# Binding a CopG-family regulator: two strands, a helix and the loops between

The target is a putative transcriptional regulator of the CopG family from Thermogladius.

Target sequence: MKRRRFGISLPEELACELDRISREHGLDRSSVIATAVEKYVEGMSHYKNRHECLGVCIAVTEGEPNLRLEEFREVVVGYYHNHAKGLCLNIFVLRGDSNKVLELYYKLKKSSKKTVLVPLH

Starting binder: MKDSSYTVKVIGMPPPLQRFVRRLAEKLGDMTLSEFLRKVRKERKKYSKNPDEPDSIIIVFERQ

Predicted starting complex, target first:
Amino acid sequence: MKRRRFGISLPEELACELDRISREHGLDRSSVIATAVEKYVEGMSHYKNRHECLGVCIAVTEGEPNLRLEEFREVVVGYYHNHAKGLCLNIFVLRGDSNKVLELYYKLKKSSKKTVLVPLH
Amino acid sequence: MKDSSYTVKVIGMPPPLQRFVRRLAEKLGDMTLSEFLRKVRKERKKYSKNPDEPDSIIIVFERQ
């Protein structure tokens, strides 16, 4: 079996959790990371095939999003906004072309403190 | 194209503000979400003097 070596750098808290999980399951660190990467790649494969997507995107921003809804009008079916103490919670209900949904997600991710995309179909 | 058009519905606002938001939504192609929210918030302040009132907006885009 051919393996490729490289190093990574993780926040201390995340590294500590990785160590705990590795001990708990009797696995080395590389095996845990490989499993996590495999899950991430499989999730991204969901969007490789163009399809009708139903999902929810949640974005926490410091101000109102500088986003032109006309660009994403075809996929946004609902929007909730709440603003308190310098933070905005944005929830987008999405239905439509999966490529466009993913484009919106990455655009929000670039300008958000936290962004989550949850596929529902 | 017309088959991509939306009906905008705003939840939890008094009728004058709902009418304002609907008229503003006719211009969504010309403004950012940031600009839209700022205008709605500014107009909302004309109807409320309570600084502790929740600042939330719910918009539903119903496809035609």

Structures and changes in binding alike are predictions here; none has been measured.

## The loops before helix 2 and strand 2

The first trial joins two loop substitutions, D30Y + S56P. Regarding the target, this variant is predicted to be about as good a binder as the parent sequence. Binder residue 30 only grazes the target's R68, as aspartate or as tyrosine. Residue 56 rests against the target's Y80 and N82, and proline keeps both contacts. A backbone hydrogen bond from the neighbouring D55 to the target's H83 disappears, with no visible cost overall. Neither substitution is carried forward.

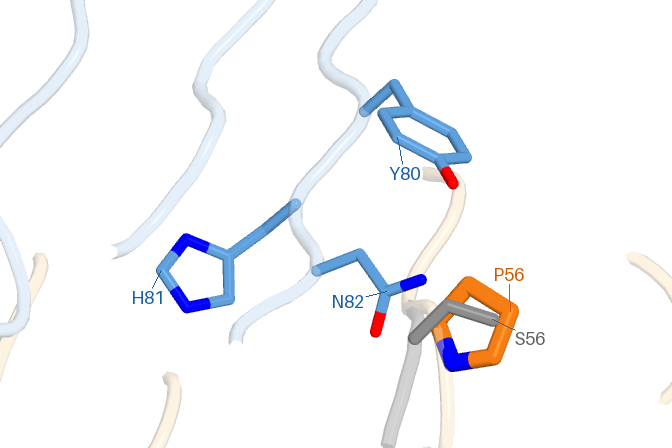
Close-up of S56P beside the target's Y80, H81 and N82, with the old side chain in gray, the new one in orange and the target's residues in blue. Throughout, dashed lines are the polar contacts of just the one model drawn; the discussion ignores those that don't recur across predictions.

## Strand 1 meets strand 2

Next comes Y6W + I57L, one substitution on each strand. The complex between the target and this variant is predicted to bind more tightly than the parent sequence's, so both substitutions are kept. On strand 1, Y6 lies against the target's R73; W6 covers R73 and also reaches L69. Tryptophan's larger aromatic surface probably helps there. On strand 2, L57 keeps the backbone hydrogen bond that I57 makes with the target's H81. The trial doesn't separate the two contributions.

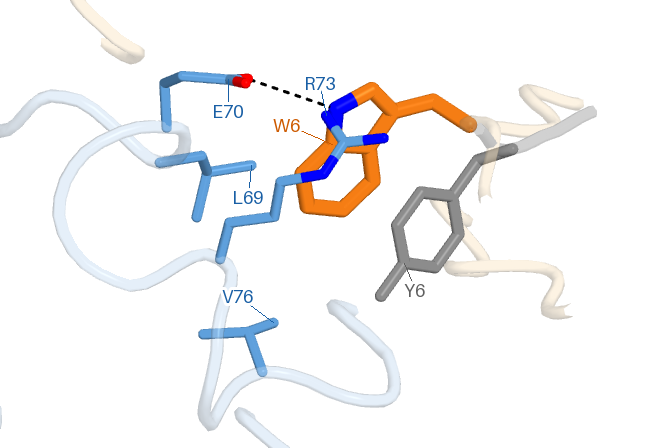
Close-up of Y6W near the target's L69, E70, R73 and V76, with the old binder laid onto the new pose.

## The face of helix 2

L33 sits on helix 2, and F61 on strand 2. The outcome of L33K + F61L is a large predicted loss of binding to the target, and the parent sequence stays. In the parent, L33 nestles against the target's P65, L69 and Y79 and shares a backbone hydrogen bond with L67, while F61 covers R73 and V77. The variant yields no reliable model of the complex, so its contacts can't be compared. A likely problem is lysine's charge in a largely greasy pocket, though F61L may contribute.

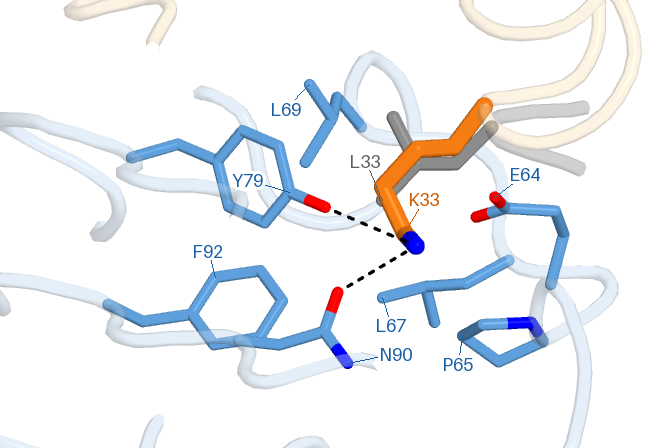
Close-up of L33K, with the target's E64, P65, L67, L69, Y79, N90 and F92 drawn.

Position 33 changes again in S5R + L33W. Regarding the target, this variant is predicted to be a worse binder than the parent sequence, which remains in place. S5, in a loop, has only a faint contact with the target's R73, and arginine would bring a second positive charge near it. At position 33, tryptophan is much bulkier than the leucine that fits against P65, L69 and Y79. Either change could hurt, and the binding pose is too uncertain to say which does.

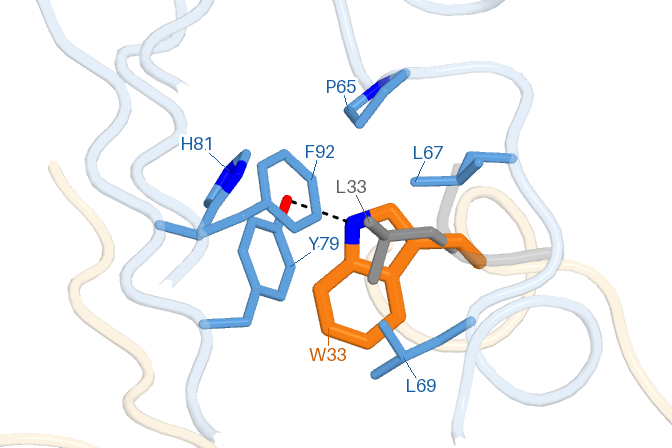
Close-up of L33W, with the target's P65, L67, L69, Y79, H81 and F92 drawn.

Now L33K returns with a different partner, S56I. The complex between the target and the L33K + S56I variant is predicted to bind far less tightly than the parent sequence's, and neither substitution is adopted. S56 touches the target's Y80 and hydrogen-bonds to Y80 and N82, which isoleucine's side chain cannot do. Once more the model offers no pose to trust. L33K is common to two pairs with large predicted losses, which makes its charge a suspect without proving the case.

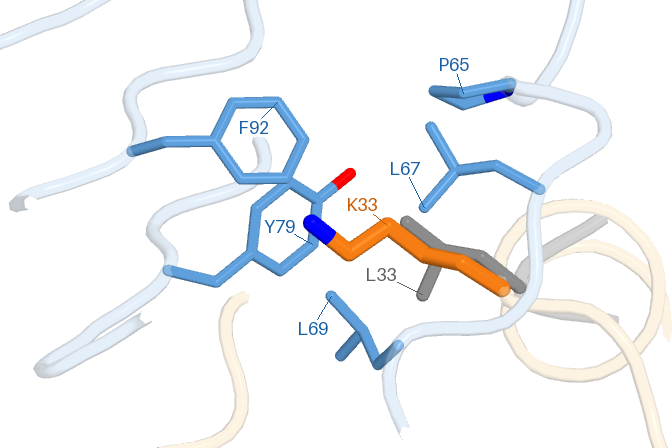
Close-up of L33K laid onto the earlier design's pose, with the target's P65, L67, L69, Y79 and F92 drawn.

Further along helix 2, the next pair is L37S + R41E. Its outcome is a predicted loss of binding to the target, and the parent sequence is retained. L37 rests on the target's E64 and H81, and R41 forms a salt bridge with E64 while touching H83. R41E would set a negative charge against the negative E64, and L37S would remove greasy bulk. Both are plausible causes, but the variant's placement on the target is unclear.

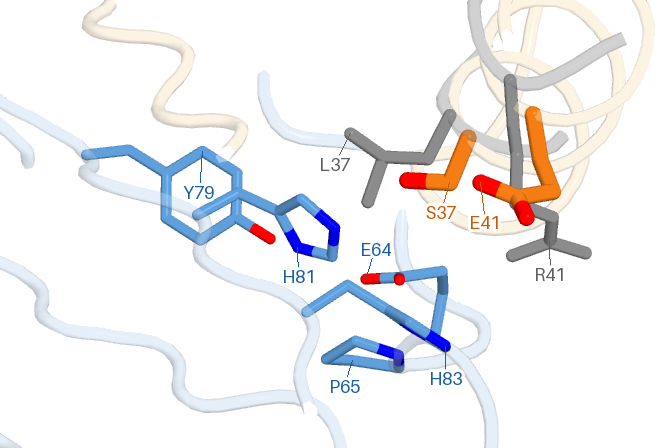
Close-up of L37S and R41E, with the target's E64, P65, Y79, H81 and H83 drawn.

## Strand 2 and the loops around it

G29R, in the loop before helix 2, is paired with I58T on strand 2. Regarding the target, this variant is predicted to be a far better binder than the parent sequence, and both substitutions are carried forward. G29 barely meets the target, whereas R29 lies against E70, an oppositely charged partner. T58 keeps I58's contact with Y80 and adds a hydrogen bond to N82. Strand 2 also pairs differently: L57 now bonds through its backbone to H83, and I59 to H81, while D55 gives up its backbone bonds to N82 and H83. How much each change contributes is unknown.

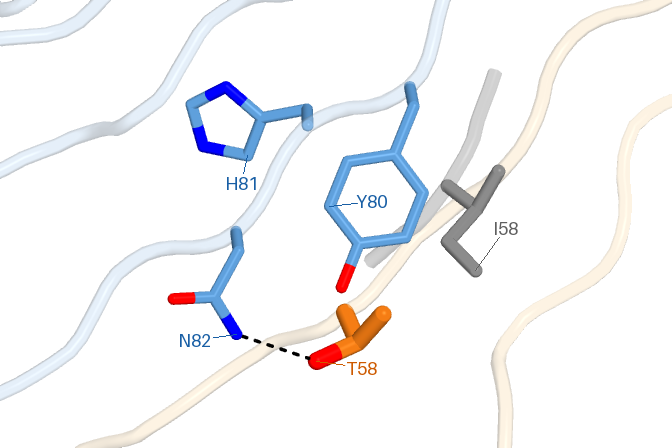
Close-up of I58T near the target's Y80, H81 and N82, with the old binder laid onto the new pose.

Two larger side chains arrive together in S56M + T58Y. The complex between the target and this variant is predicted to bind less tightly than the parent sequence's, which stays as it is. M56 touches the target's A84, just as S56 does. Y58, however, loses both the contact with Y80 and the hydrogen bond to N82, keeping only a packing contact with N82. Tyrosine's size may be what prevents it from replacing threonine here.

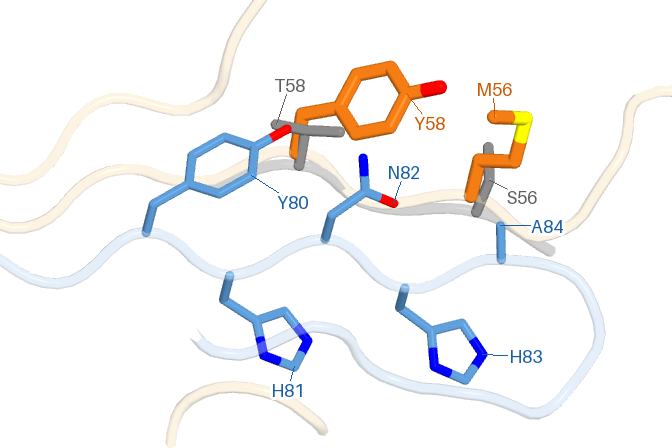
Close-up of S56M and T58Y, with the target's Y80, H81, N82, H83 and A84 drawn.

S48V + E53D alters the loop between helix 2 and strand 2. The outcome is a predicted gain in binding to the target, and both substitutions join the parent sequence. Residue 48 has no lasting contact with the target before or after. E53 has none either, but D53's side chain hydrogen-bonds to the backbone of the target's K85, perhaps because the shorter acid fits better. R41 loses its contacts with H83 in the same model. The contacts show no role for S48V, though they can't rule one out.

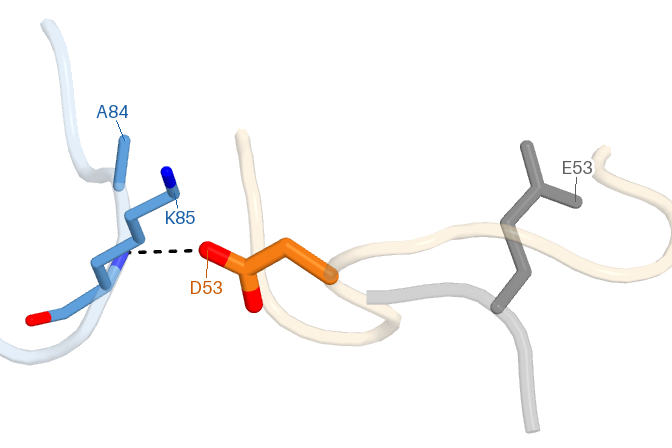
Close-up of E53D near the target's A84 and K85, with the old binder laid onto the new pose.

The next pair, T58I + R63K, lies wholly on strand 2. Regarding the target, this variant is predicted to be a worse binder than the parent sequence, so neither substitution is kept. I58 only brushes Y79 and Y80, and it lacks the side-chain group that lets T58 hydrogen-bond to N82. R63 is busier: its side chain bonds to the backbone of the target's R73 and E74, and its own backbone pairs with V77. K63 holds none of these contacts. Lysine has fewer hydrogen-bonding groups than arginine, which may matter even though R63 sits near the like-charged R73.

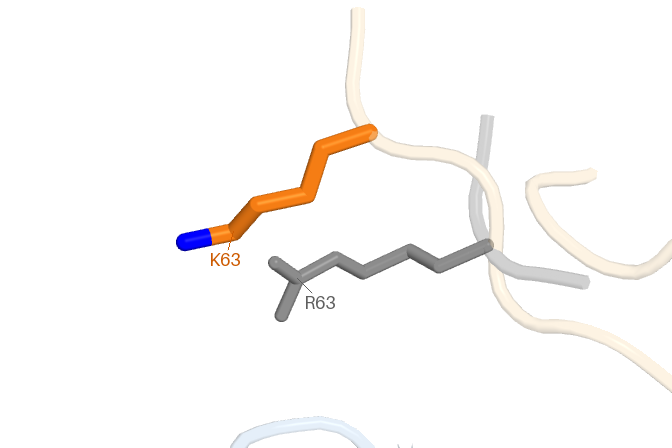
Close-up of R63K with the old binder laid onto the new pose; no target residue lies close enough to be drawn.

R38Q + S56A trims one residue on helix 2 and one in the loop before strand 2. The complex between the target and this variant is predicted to bind about as tightly as the parent sequence's, which is left unchanged. Residue 38 skims the target's E64 and residue 56 skims H83, both before and after. With so little contact at stake, a flat result is unsurprising.

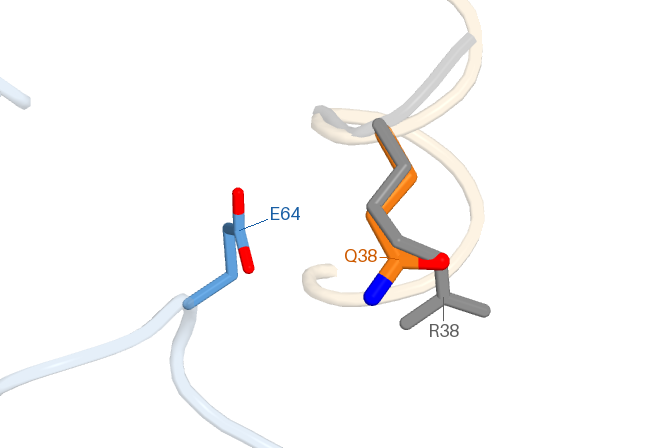
Close-up of R38Q beside the target's E64.

Positions 53 and 63 change together in D53N + R63H. The outcome is a predicted loss of binding to the target, and the parent sequence stands. N53 no longer holds the backbone of the target's K85. H63 keeps its backbone pairing with V77 but loses the side-chain bonds to the backbone of R73 and E74. Nearby, S5 loses its contacts with E70 and R73. Histidine is shorter than arginine, a possible reason for the losses around residue 63, but D53N may share the blame.

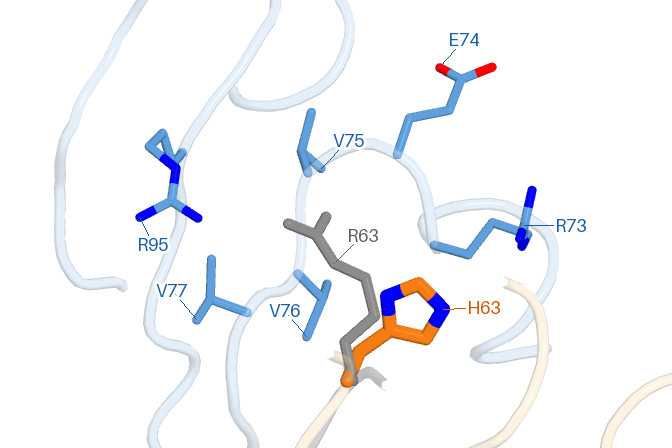
Close-up of R63H, with the target's R73, E74, V75, V76, V77 and R95 drawn.

## Helix 2 and the loop leading into it

L33E + D55E puts an acid on helix 2 and lengthens another in the loop before strand 2. Regarding the target, this variant is predicted to be a worse binder than the parent sequence, and it is set aside. E33 retains the backbone bond with L67 and some contact with Y79, but loses its packing against P65, L67 and L69. A charged side chain is poorly suited to those greasy neighbours. Residue 55 merely skirts H83 in either form.

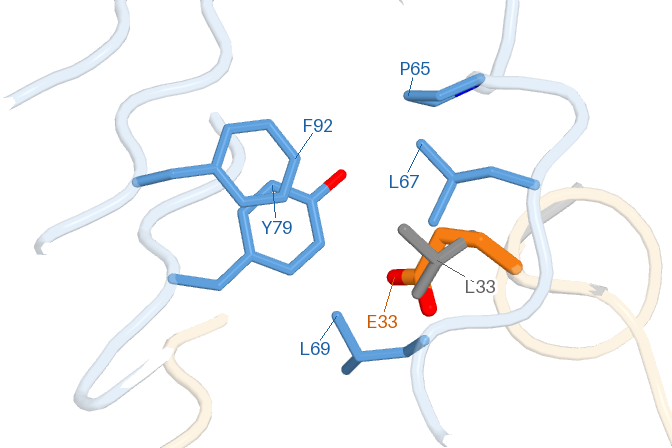
Close-up of L33E, with the target's P65, L67, L69, Y79 and F92 drawn.

The next pair is T32V, just before helix 2, and L57Q, on strand 2. The complex between the target and the T32V + L57Q variant is predicted to bind far less tightly than the parent sequence's, and neither substitution is adopted. T32 rests on the target's L67, while L57 pairs through its backbone with H83. The contacts don't account for so large a drop: valine is close to threonine in size, and glutamine also has a backbone to pair with. No dependable pose is available to settle the matter.

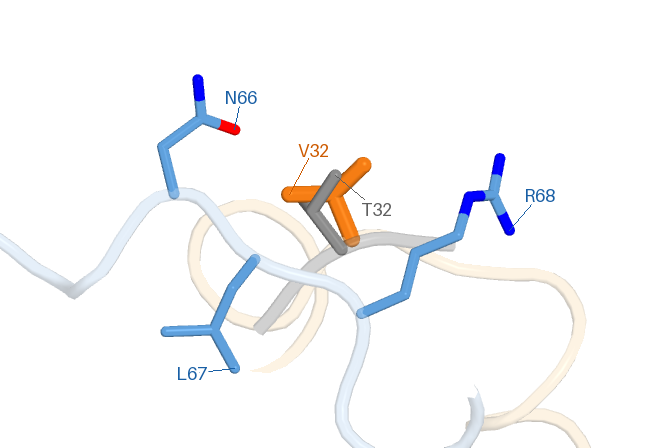
Close-up of T32V, with the target's N66, L67 and R68 drawn.

R29N + R41G removes two arginines. The outcome is a large predicted loss of binding to the target, so both arginines stay. R29 forms a salt bridge with the target's E70, and R41 forms one with E64. Neither asparagine nor glycine carries the positive charge these acids would attract, which probably explains at least part of the drop. The variant's own contacts can't be read with confidence.

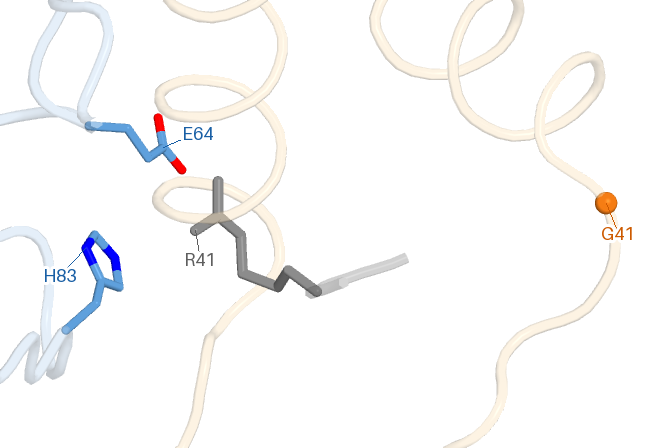
Close-up of R41G laid onto the earlier design's pose, with the target's E64 and H83 drawn.

## The outer strand positions

W6I + Q64W alters strand 1 and the loop at the binder's far end. Regarding the target, this variant is predicted to be a far worse binder than the parent sequence, which is kept. W6 covers L69, R73 and V76 and hydrogen-bonds to E70; I6, smaller and not aromatic, holds none of that. Q64's backbone bond to R73 also vanishes with W64. The whole pose shifts, leaving R29 near the like-charged R73, so the damage can't be pinned on one residue.

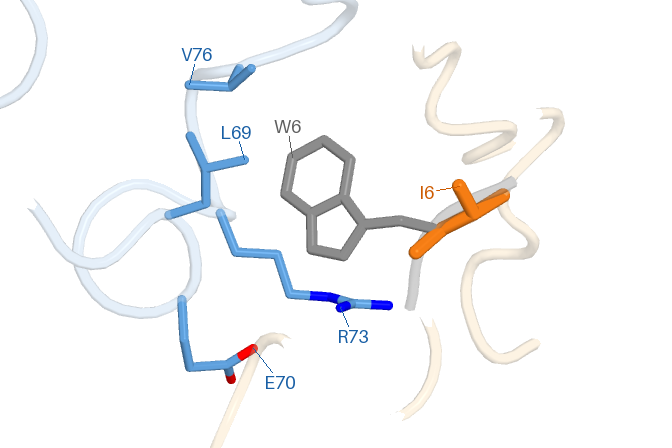
Close-up of W6I, with the target's L69, E70, R73 and V76 drawn.

T58E + F61K places two charges on strand 2. The complex between the target and this variant is predicted to bind far less tightly than the parent sequence's, which is unchanged. T58 touches Y80 and hydrogen-bonds to N82; F61 covers L69 and Y79 and pairs through its backbone with Y79. Lysine's charge is a poor match for the greasy surface under F61, though T58E may also do harm. The model gives no firm position for either new side chain.

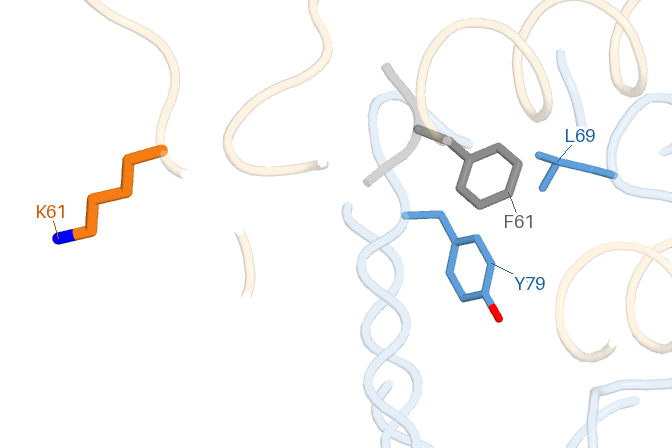
Close-up of F61K laid onto the earlier design's pose, with the target's L69 and Y79 drawn.

The overall best is therefore the parent sequence as it stands after S48V + E53D. It carries Y6W, G29R, S48V, E53D, I57L and I58T, and is predicted to bind far better than the starting design.

Final binder: MKDSSWTVKVIGMPPPLQRFVRRLAEKLRDMTLSEFLRKVRKERKKYVKNPDDPDSLTIVFERQ

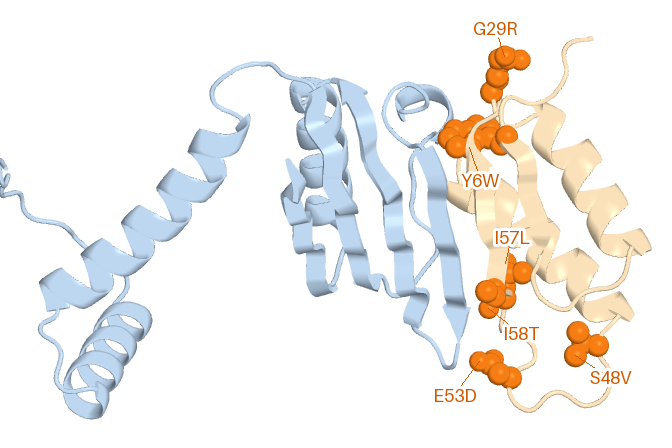
The whole final complex, with the target in pale blue, the binder in pale orange and the side chains that differ from the start as orange spheres.

## What this target wants from a binder

The predictions favor a greasy centre ringed by well-placed polar and charged groups. At position 33, leucine suits the target's P65, L67, L69 and Y79; lysine, glutamate and tryptophan all appear in losing pairs. Position 61 favors phenylalanine over L69 and Y79, and position 6 favors a broad aromatic, with tryptophan ahead of tyrosine in a paired trial.

Around that centre, arginines at 29 and 41 answer the target's acids E70 and E64. Arginine at 63 looks better than lysine or histidine, and aspartate at 53 can hold the backbone of K85. Threonine at 58 suits Y80 and N82 better than isoleucine, tyrosine or glutamate appears to. Strand 2 should also stay free to pair, backbone to backbone, with the target's strand from V77 to H83.

What to avoid is charge or excess bulk at 33, charge at 61, and loss of the positive charge at 29 or 41. Position 56 is more forgiving, at least of proline and alanine. Because every trial changes two residues at once, these preferences remain provisional, and those at 32 and 57 are the least explained.